Variants of a helical minibinder against a Pandoraea DUF3331 domain-containing protein

The starting design was a helical minibinder of 77 residues, which sat against its target, a DUF3331 domain-containing protein from Pandoraea, mainly through its third and fourth helices. Every structure and outcome here reflects how a prediction model saw the interface, and none was measured in a laboratory.

Target sequence: MLDAEPVVCQPVIPYTRRAPIVRVLEISSELTITVSWNDAMGGNYGAQIWRIRKAHHPGVCALTGETIDVGDFVYRPLFGDVPPLNADAMISAEAIRIMREAHSRELEPA

Starting binder sequence: SFAALASLFSEEEFALVDRAQLEMFREVLRRRAERYGVPFDSAGYSDEQIKLMYLYHRDFPGVFGPEEFARFLAAFQ

Predicted complex (target, then binder):
């Protein structure tokens, strides 16, 4: 049964297209994470390996929408000679750390 | 409305938000609220409300200032 709910305002800024659907599939390693990425313009990757590094450019965390400054620790797609379409995407290392902490709490006994 | 906003996303998209992502986003919201000086009590939002906020927030990366953020929080309560 729902609690009493307040009147909800309309969305602030509707888009005509959706942002990438981003899922973090594995977060057990500090150096790498496994990311599922789906985006009409930025490619479709079912299990992409991303590696931690320092951000070389400002941007926005693909997972949380938080701003990223140059020098922040981020995860970025790991690739060989051919970059993926989302090669410049970044996920904040802070967001992943928070997610690891939350995941550990789910697995801990009471 | 919550129903109108929720209609933007499929059940499959809601199912993709697991417990760890949900709790991560609660903490992201708390930290942004603190930075902006905006009141926020994560416990005042249900898991479904936070999931909806998470899915919706991805569409507006980095655009919110303090006033827009406060309206965003209120829109999902």
């Amino acid at each position: 049964m729902l609690d009493a709910e307040p009147v909800v305002c309309q969305p602030v800024i509707p888009y005509t297209r959706r942002a990438p659907i981003v899922r973090v599939l594995e977060i057990s390693s500090e150096l790498t994470i496994t990311v599922s990425w789906n985006d009409a313009m930025g490619g479709n990757y079912g299990a992409q390996i991303w590696r931690i590094r320092k951000a070389h450019h400002p941007g926005v965390c693909a997972l949380t929408g938080e701003t990223i400054d140059v020098g922040d620790f981020v995860y970025r797609p790991l690739f060989g000679d051919v970059p993926p379409l989302n090669a410049d995407a970044m996920i904040s290392a802070e967001a992943i750390r928070i997610m690891r902490e939350a995941h550990s709490r789910e697995l801990e006994p009471a | 409305s919550f129903a109108a906003l929720a209609s933007l996303f499929s059940e499959e998209e809601f199912a993709l938000v697991d417990r760890a992502q949900l709790e991560m986003f609660r903490e992201v919201l708390r930290r942004r609220a603190e930075r902006y000086g905006v009141p926020f009590d994560s416990a005042g939002y249900s898991d479904e409300q936070i999931k909806l906020m998470y899915l919706y927030h991805r569409d507006f990366p980095g655009v919110f200032g303090p006033e827009e953020f406060a309206r965003f929080l209120a829109a999902f309560q």

On binder helix 3, M24 lay among target L63, T64, I98 and M99, while R31 formed a salt bridge with target E94, and R32 and R35 paired with target E66. On helix 4, H57 and R58 hydrogen bonded to the target backbone at T64 and P20, respectively. Binder L16 leaned on the target strand bearing I21 and R23, and binder F60 met the target loop around I13. Each mutant was made from, and compared with, the working design, meaning the best design up to that point.

1. M24W replaced the helix 3 methionine that rested against target L63, T64, I98 and M99. The edit was predicted to diminish binding. The mutant could not be placed on the target with confidence, so its contacts were unknown. A rigid indole may have been too bulky for a site that accommodated a slender, flexible chain.

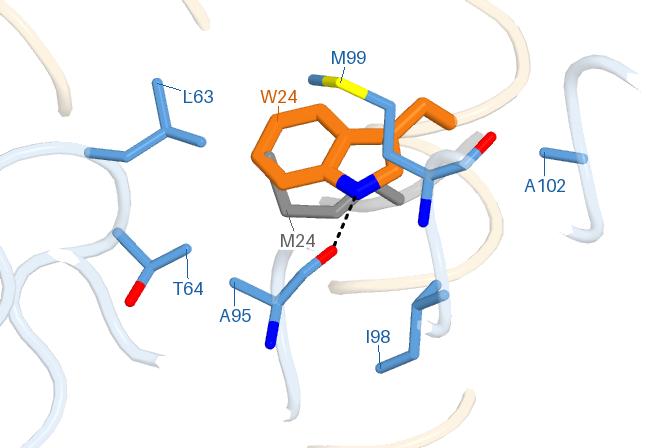
M24W is shown near target L63, T64, I98 and M99, with the old side chain in gray, the new one in orange and target residues in blue. Throughout, dashed lines are the polar contacts of just the one model drawn; the text goes by what most predictions agree on, which may be fewer bonds.

2. R32K exchanged one positive side chain for another on helix 3, where the arginine paired with target E66. This was computed to be strongly favorable, and the mutant became the working design. Lysine kept the salt bridge, the binder shifted, and its Y54 came against target L63. The smaller charged group may have let the helices settle better, though the pairing itself did not explain so large a gain.

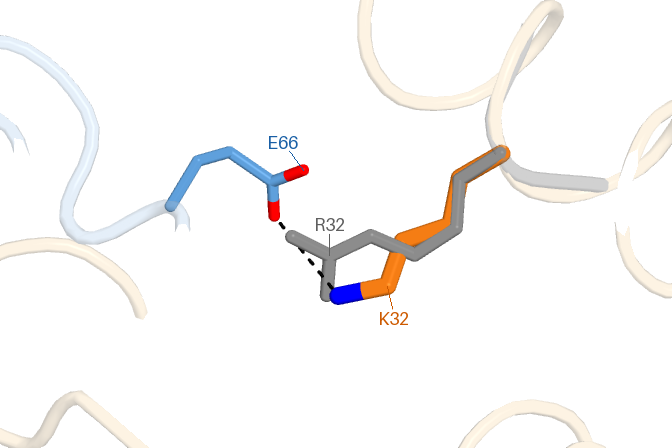
R32K is shown beside target E66, with the old binder laid onto the new pose.

3. R19Y/R58F put aromatic rings in place of R19 on helix 3, which grazed target E106, and R58 on helix 4, which now lay along target L63 and T64. The pair was predicted to diminish binding sharply. In a shifted pose, Y19 found no lasting partner and F58 met target A19, V22 and L63, while binder H57 lost its packing against target G65 and E66. This mutant alone could not show which edit did the harm.

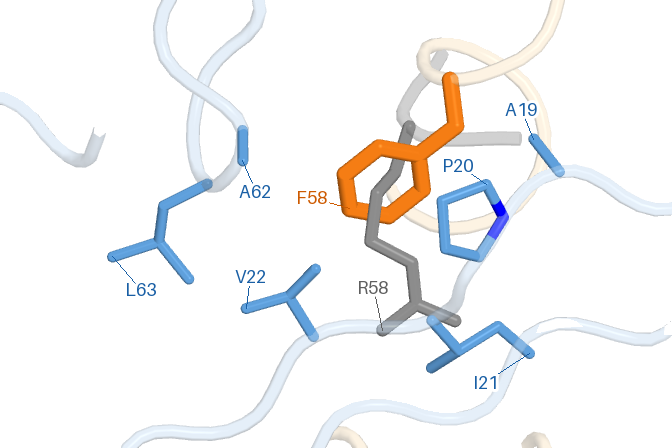
R58F is shown near target A19, V22 and L63, with the old binder laid onto the new pose.

4. L16G removed a helix 2 side chain that leaned on target I21, at a position whose backbone hydrogen bonded to target R23. The change was computed to be unfavorable. Glycine retained the backbone bond but gave up the nonpolar contact. With nothing gained in exchange, that loss or glycine's greater flexibility probably accounted for the cost in this setting.

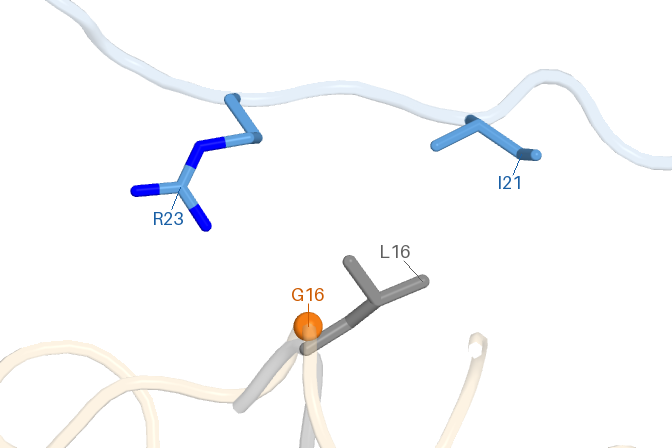
L16G is shown with target I21 and R23.

5. R31Y/D59Q altered the helix 3 arginine that bridged to target E94 and E101 and touched I98, along with the helix 4 aspartate beside target A19. Together the edits were predicted to diminish binding. The pose moved, and Y31 held no stable contact, whereas Q59 hydrogen bonded to the target backbone at R17 and A19 and lay against R18. The lost charge pairing may have outweighed the new bonds.

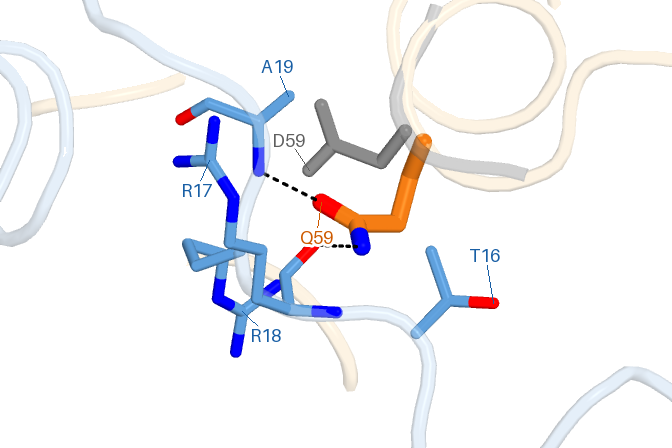
D59Q is shown along target T16, R17, R18 and A19.

6. H57E/V63H changed a helix 4 histidine and a loop valine. The histidine hydrogen bonded to target E66 and the backbone of T64 and rested over G65, while the valine had no regular partner. The combination was computed to be highly unfavorable, and no reliable pose emerged. A carboxylate next to target E66 could have been repelled, but the edits were not tested separately.

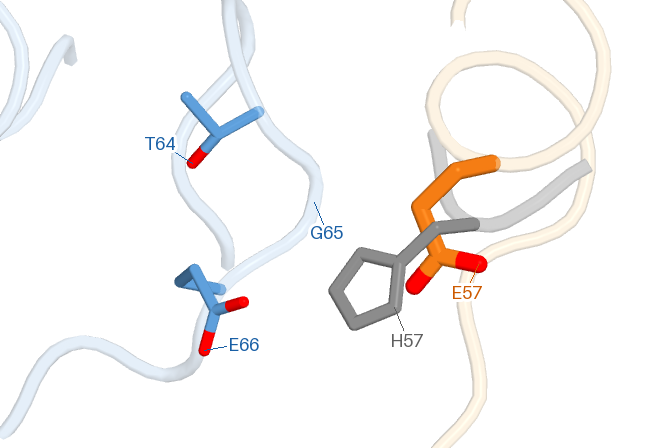
H57E is shown with target T64, G65 and E66.

7. R58F, this time alone, replaced the helix 4 arginine lying along target L63 and T64. It was predicted to diminish binding greatly. The ring only brushed target T64 and G65, and as the binder moved, its Y54 lost a hydrogen bond to the backbone of target L63. This edit was thus enough to cause a loss like that of mutant 3, perhaps because a surface with exposed backbone suited a flexible hydrogen bond donor better than a ring.

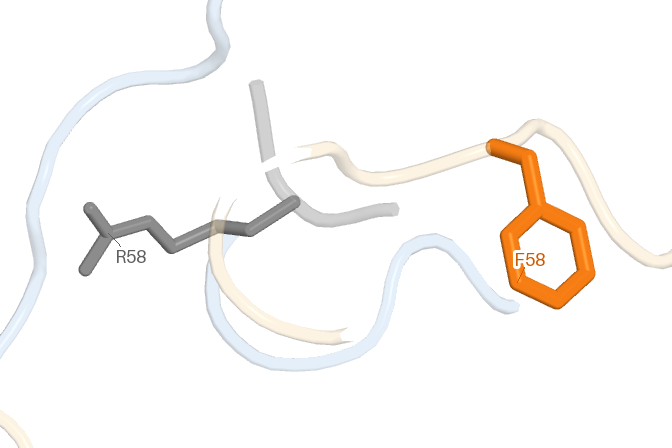
R58F is shown with the old binder laid onto the new pose and no target residue close enough to be drawn.

8. M24Y put a phenol on helix 3 where methionine nestled among target L63, T64, A95, I98 and M99. The result was computed to be very unfavorable. As with tryptophan, the binder's placement became uncertain. Both aromatic substitutions suggested that this largely nonpolar site had little room for a broad ring, and burying a hydroxyl may have added to the cost.

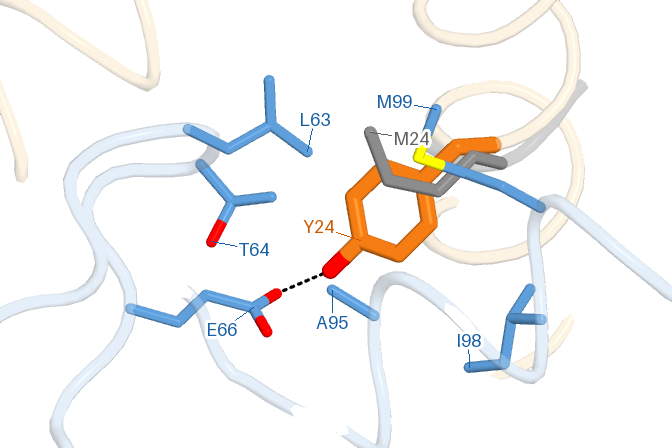
M24Y is shown among target L63, T64, A95, I98 and M99.

9. D59Q, on its own, lengthened and neutralized the helix 4 side chain touching target A19. It was predicted to boost binding substantially and joined R32K in the working design. Glutamine again bonded to the backbone of target R17 and A19 and lay against R18. Binder R58 gained bonds to the backbone of target P20 and A62, as did binder Q21 to that of target V22. An amide can donate hydrogen bonds to carbonyls where a carboxylate cannot, which likely explained the gain and pointed to R31Y as the liability in mutant 5.

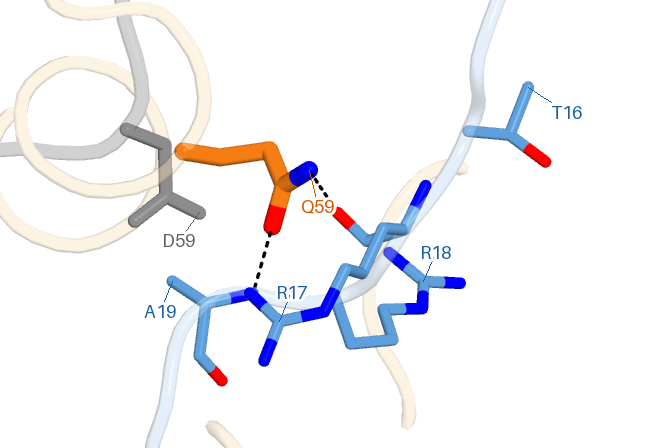
D59Q is shown with target T16, R17, R18 and A19.

10. Y54L replaced the helix 4 tyrosine that touched target L63 and hydrogen bonded to its backbone. The edit was computed to be about neutral and was not kept. Leucine met target T64 in a shifted pose, where binder R58 bonded to the backbone of target L63 but binder D18 lost its salt bridge to target R23. Gains and losses appeared to cancel.

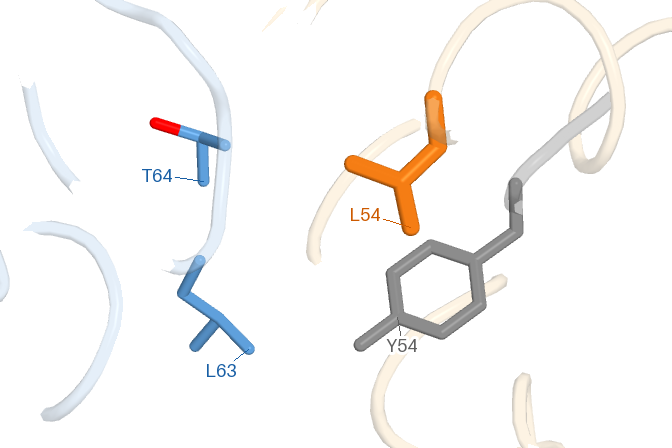
Y54L is shown beside target L63 and T64.

11. R31S/F60Y shortened the helix 3 arginine that reached target E94, E101 and I98, and added a hydroxyl to a loop phenylalanine then skimming target C9, Q10 and P11. This mutant was predicted to diminish binding. Neither new residue engaged the target consistently. Losing the salt bridges was a plausible cause, in line with mutant 5, although F60Y could have contributed.

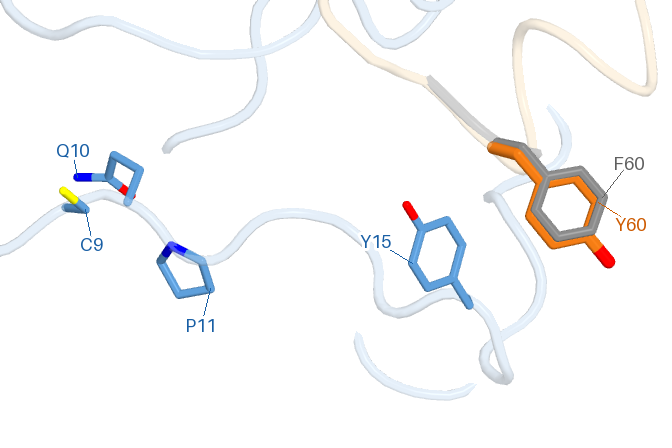
F60Y is shown near target C9, Q10, P11 and Y15.

12. L16G/F64E removed the helix 2 leucine at target I21 and R23 and put a charge in place of a loop phenylalanine that had no settled contact. The pair was computed to be favorable, and both edits entered the working design. Binder E64 hydrogen bonded to target T67, while G16 only grazed the target strand. The pose shifted, bringing binder E12 and E13 onto target I21 and breaking the salt bridge from binder K32 to target E66. Since L16G alone had been unfavorable, its effect may have been offset or altered by F64E or by the earlier D59Q.

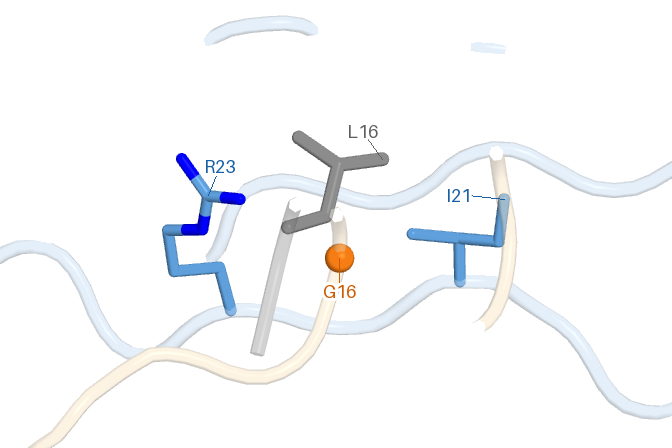
L16G is shown beside target I21 and R23.

13. L8F/E64M changed the helix 1 leucine, which touched target P11 and bonded through its backbone to target R18, and the loop glutamate bonded to target T67. Predicted binding was essentially unchanged, and the working design stood. F8 kept the backbone bond and lay against target R18, M64 had no stable partner, and binder K32 and H57 regained polar contacts with target E66. The bond to target T67 therefore seemed replaceable.

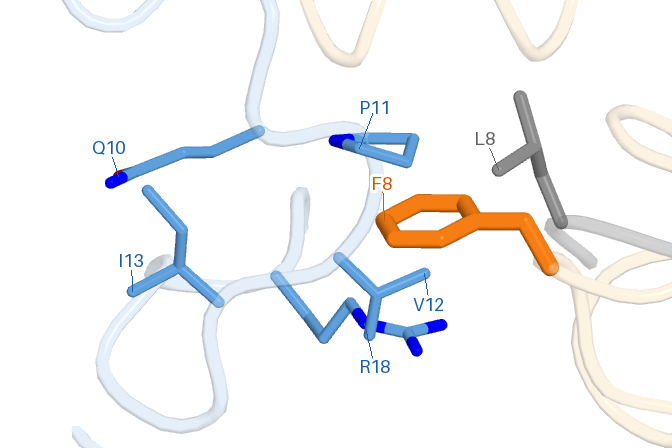
L8F is shown near target P11, I13 and R18.

14. E23L/F60K replaced a helix 3 glutamate with no regular target contact and the loop phenylalanine now resting on target I13. These edits were computed to be unfavorable. L23 reached target E106, which also paired with binder R19, but K60 made no lasting contact. The loss of nonpolar packing at position 60 may have mattered more than those additions.

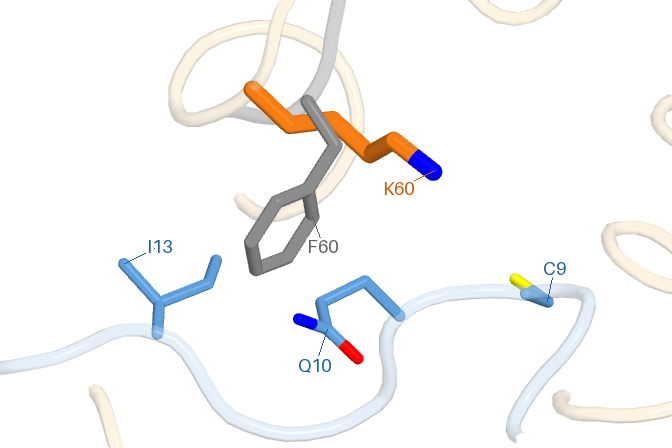
F60K is shown with target C9, Q10 and I13.

15. F60N swapped the same ring on target I13 for a small amide. The substitution was predicted to diminish binding. Asparagine did not hold the target, and binder E13 slipped off target I21. Tyrosine, lysine and asparagine had all failed to keep a contact here, suggesting a preference for a wholly nonpolar side chain, though only asparagine was tested alone.

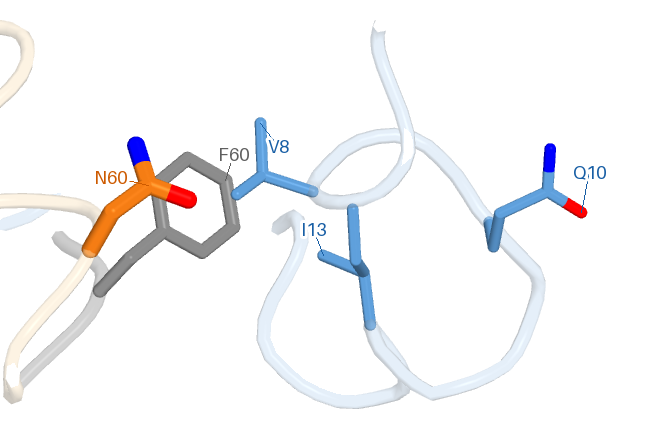
F60N is shown with target V8, Q10 and I13.

16. A20Q extended a helix 3 alanine that lightly touched target M99. It was computed to make little difference and was not carried forward. Glutamine made only glancing contact with target V24 and M99, so the position probably lay at the rim, with room to spare and little to grip.

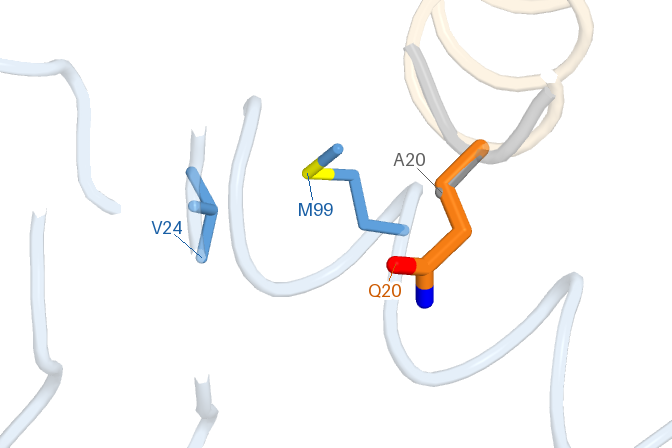
A20Q is shown near target V24 and M99.

17. E12F/R58W replaced the helix 2 glutamate against target I21 and the helix 4 arginine that bonded to the backbone of target P20 and A62 while lying along L63 and T64. The mutant was predicted to diminish binding severely. In an altered pose, F12 met target R18, and W58 touched target A19, P20 and G65 without the arginine's hydrogen bonds. This agreed with the poor showing of R58F, although a share for E12F could not be excluded.

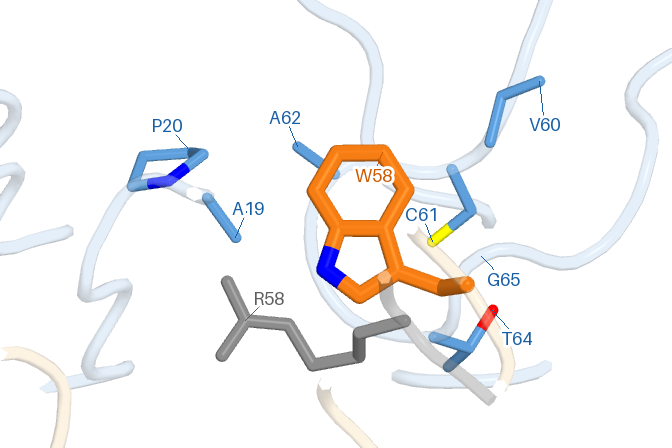
R58W is shown among target A19, P20, A62, T64 and G65.

18. E13I put a branched nonpolar residue on helix 2, where glutamate formed a salt bridge with target R18 and lay against both R18 and I21. It was computed to be strongly unfavorable. Isoleucine scarcely reached target R18, and binder L8, E12 and R58 lost contacts with target R18, I21 and A62, respectively. The charge pair had probably helped to hold these neighboring interactions in place.

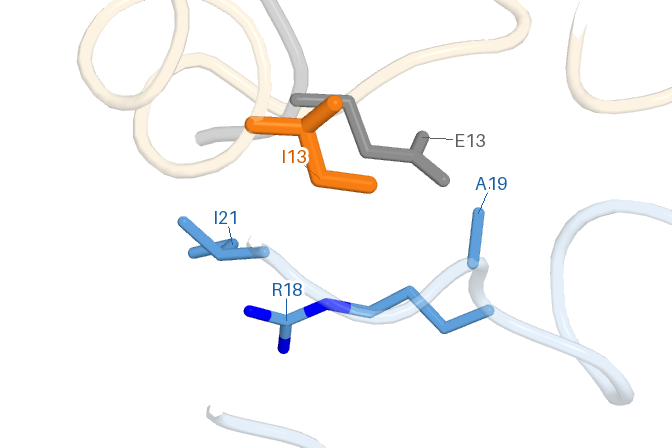
E13I is shown with target R18, A19 and I21.

19. H57Y enlarged the helix 4 histidine that bonded to the backbone of target T64 and covered G65 and E66. The edit was predicted to diminish binding. Tyrosine stayed on that stretch and hydrogen bonded to target E66, but the backbone bond was gone. The binder shifted, its K32 and R35 pairing with target E66 while its E12, Q59 and P61 left target I21, I13 and V60. The larger ring seemed to favor contacts around target E66 at the expense of the wider interface.

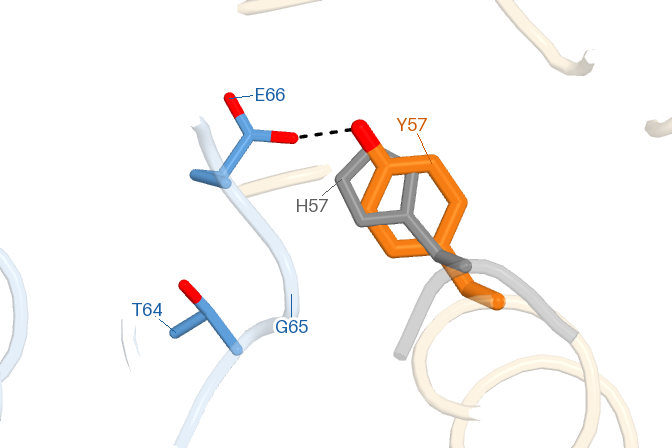
H57Y is shown beside target T64, G65 and E66.

The best design overall was mutant 12, which carried L16G/R32K/D59Q/F64E relative to the start. Together these edits were predicted to boost binding greatly, and the interface was modelled with confidence.

Final binder sequence: SFAALASLFSEEEFAGVDRAQLEMFREVLRRKAERYGVPFDSAGYSDEQIKLMYLYHRQFPGVEGPEEFARFLAAFQ

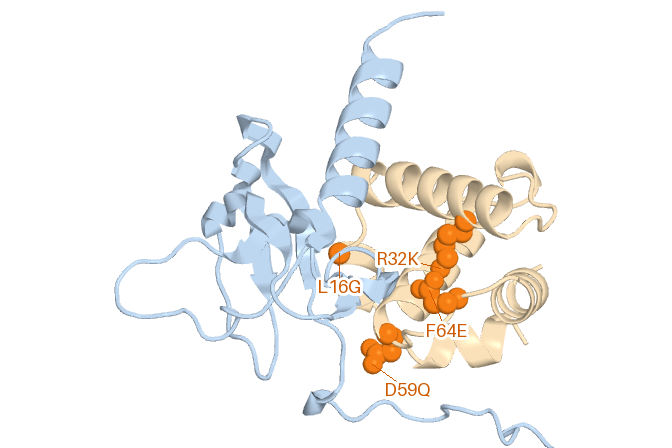
The whole final complex is shown with the target in pale blue, the binder in pale orange and the side chains that differ from the start as orange spheres.

Overall, the predictions favored a binder that hydrogen bonded to the target's exposed backbone, from R17 to V22 and from A62 to T64. Binder helix 4 did much of this, with histidine preferred at 57, arginine at 58 and glutamine at 59. They also favored a flexible nonpolar methionine at binder position 24, against target L63, I98 and M99, and phenylalanine at 60, against target I13. Complementary charges flanked these contacts, with binder R31 facing target E94 and E101, and binder E13 facing target R18. Lysine was preferred to arginine at binder position 32, although its salt bridge did not persist, and binder G16 and E64 were supported only as a pair.

Binder positions 20 and 54 tolerated the substitutions tried, as did 8 and 64 when changed together. The predictions argued against aromatic rings at 24 and 58, tyrosine at 57, a polar residue at 60 and loss of the charge at 13. Less directly, through paired edits, they also argued against an acid at 57 and removal of the arginine at 31.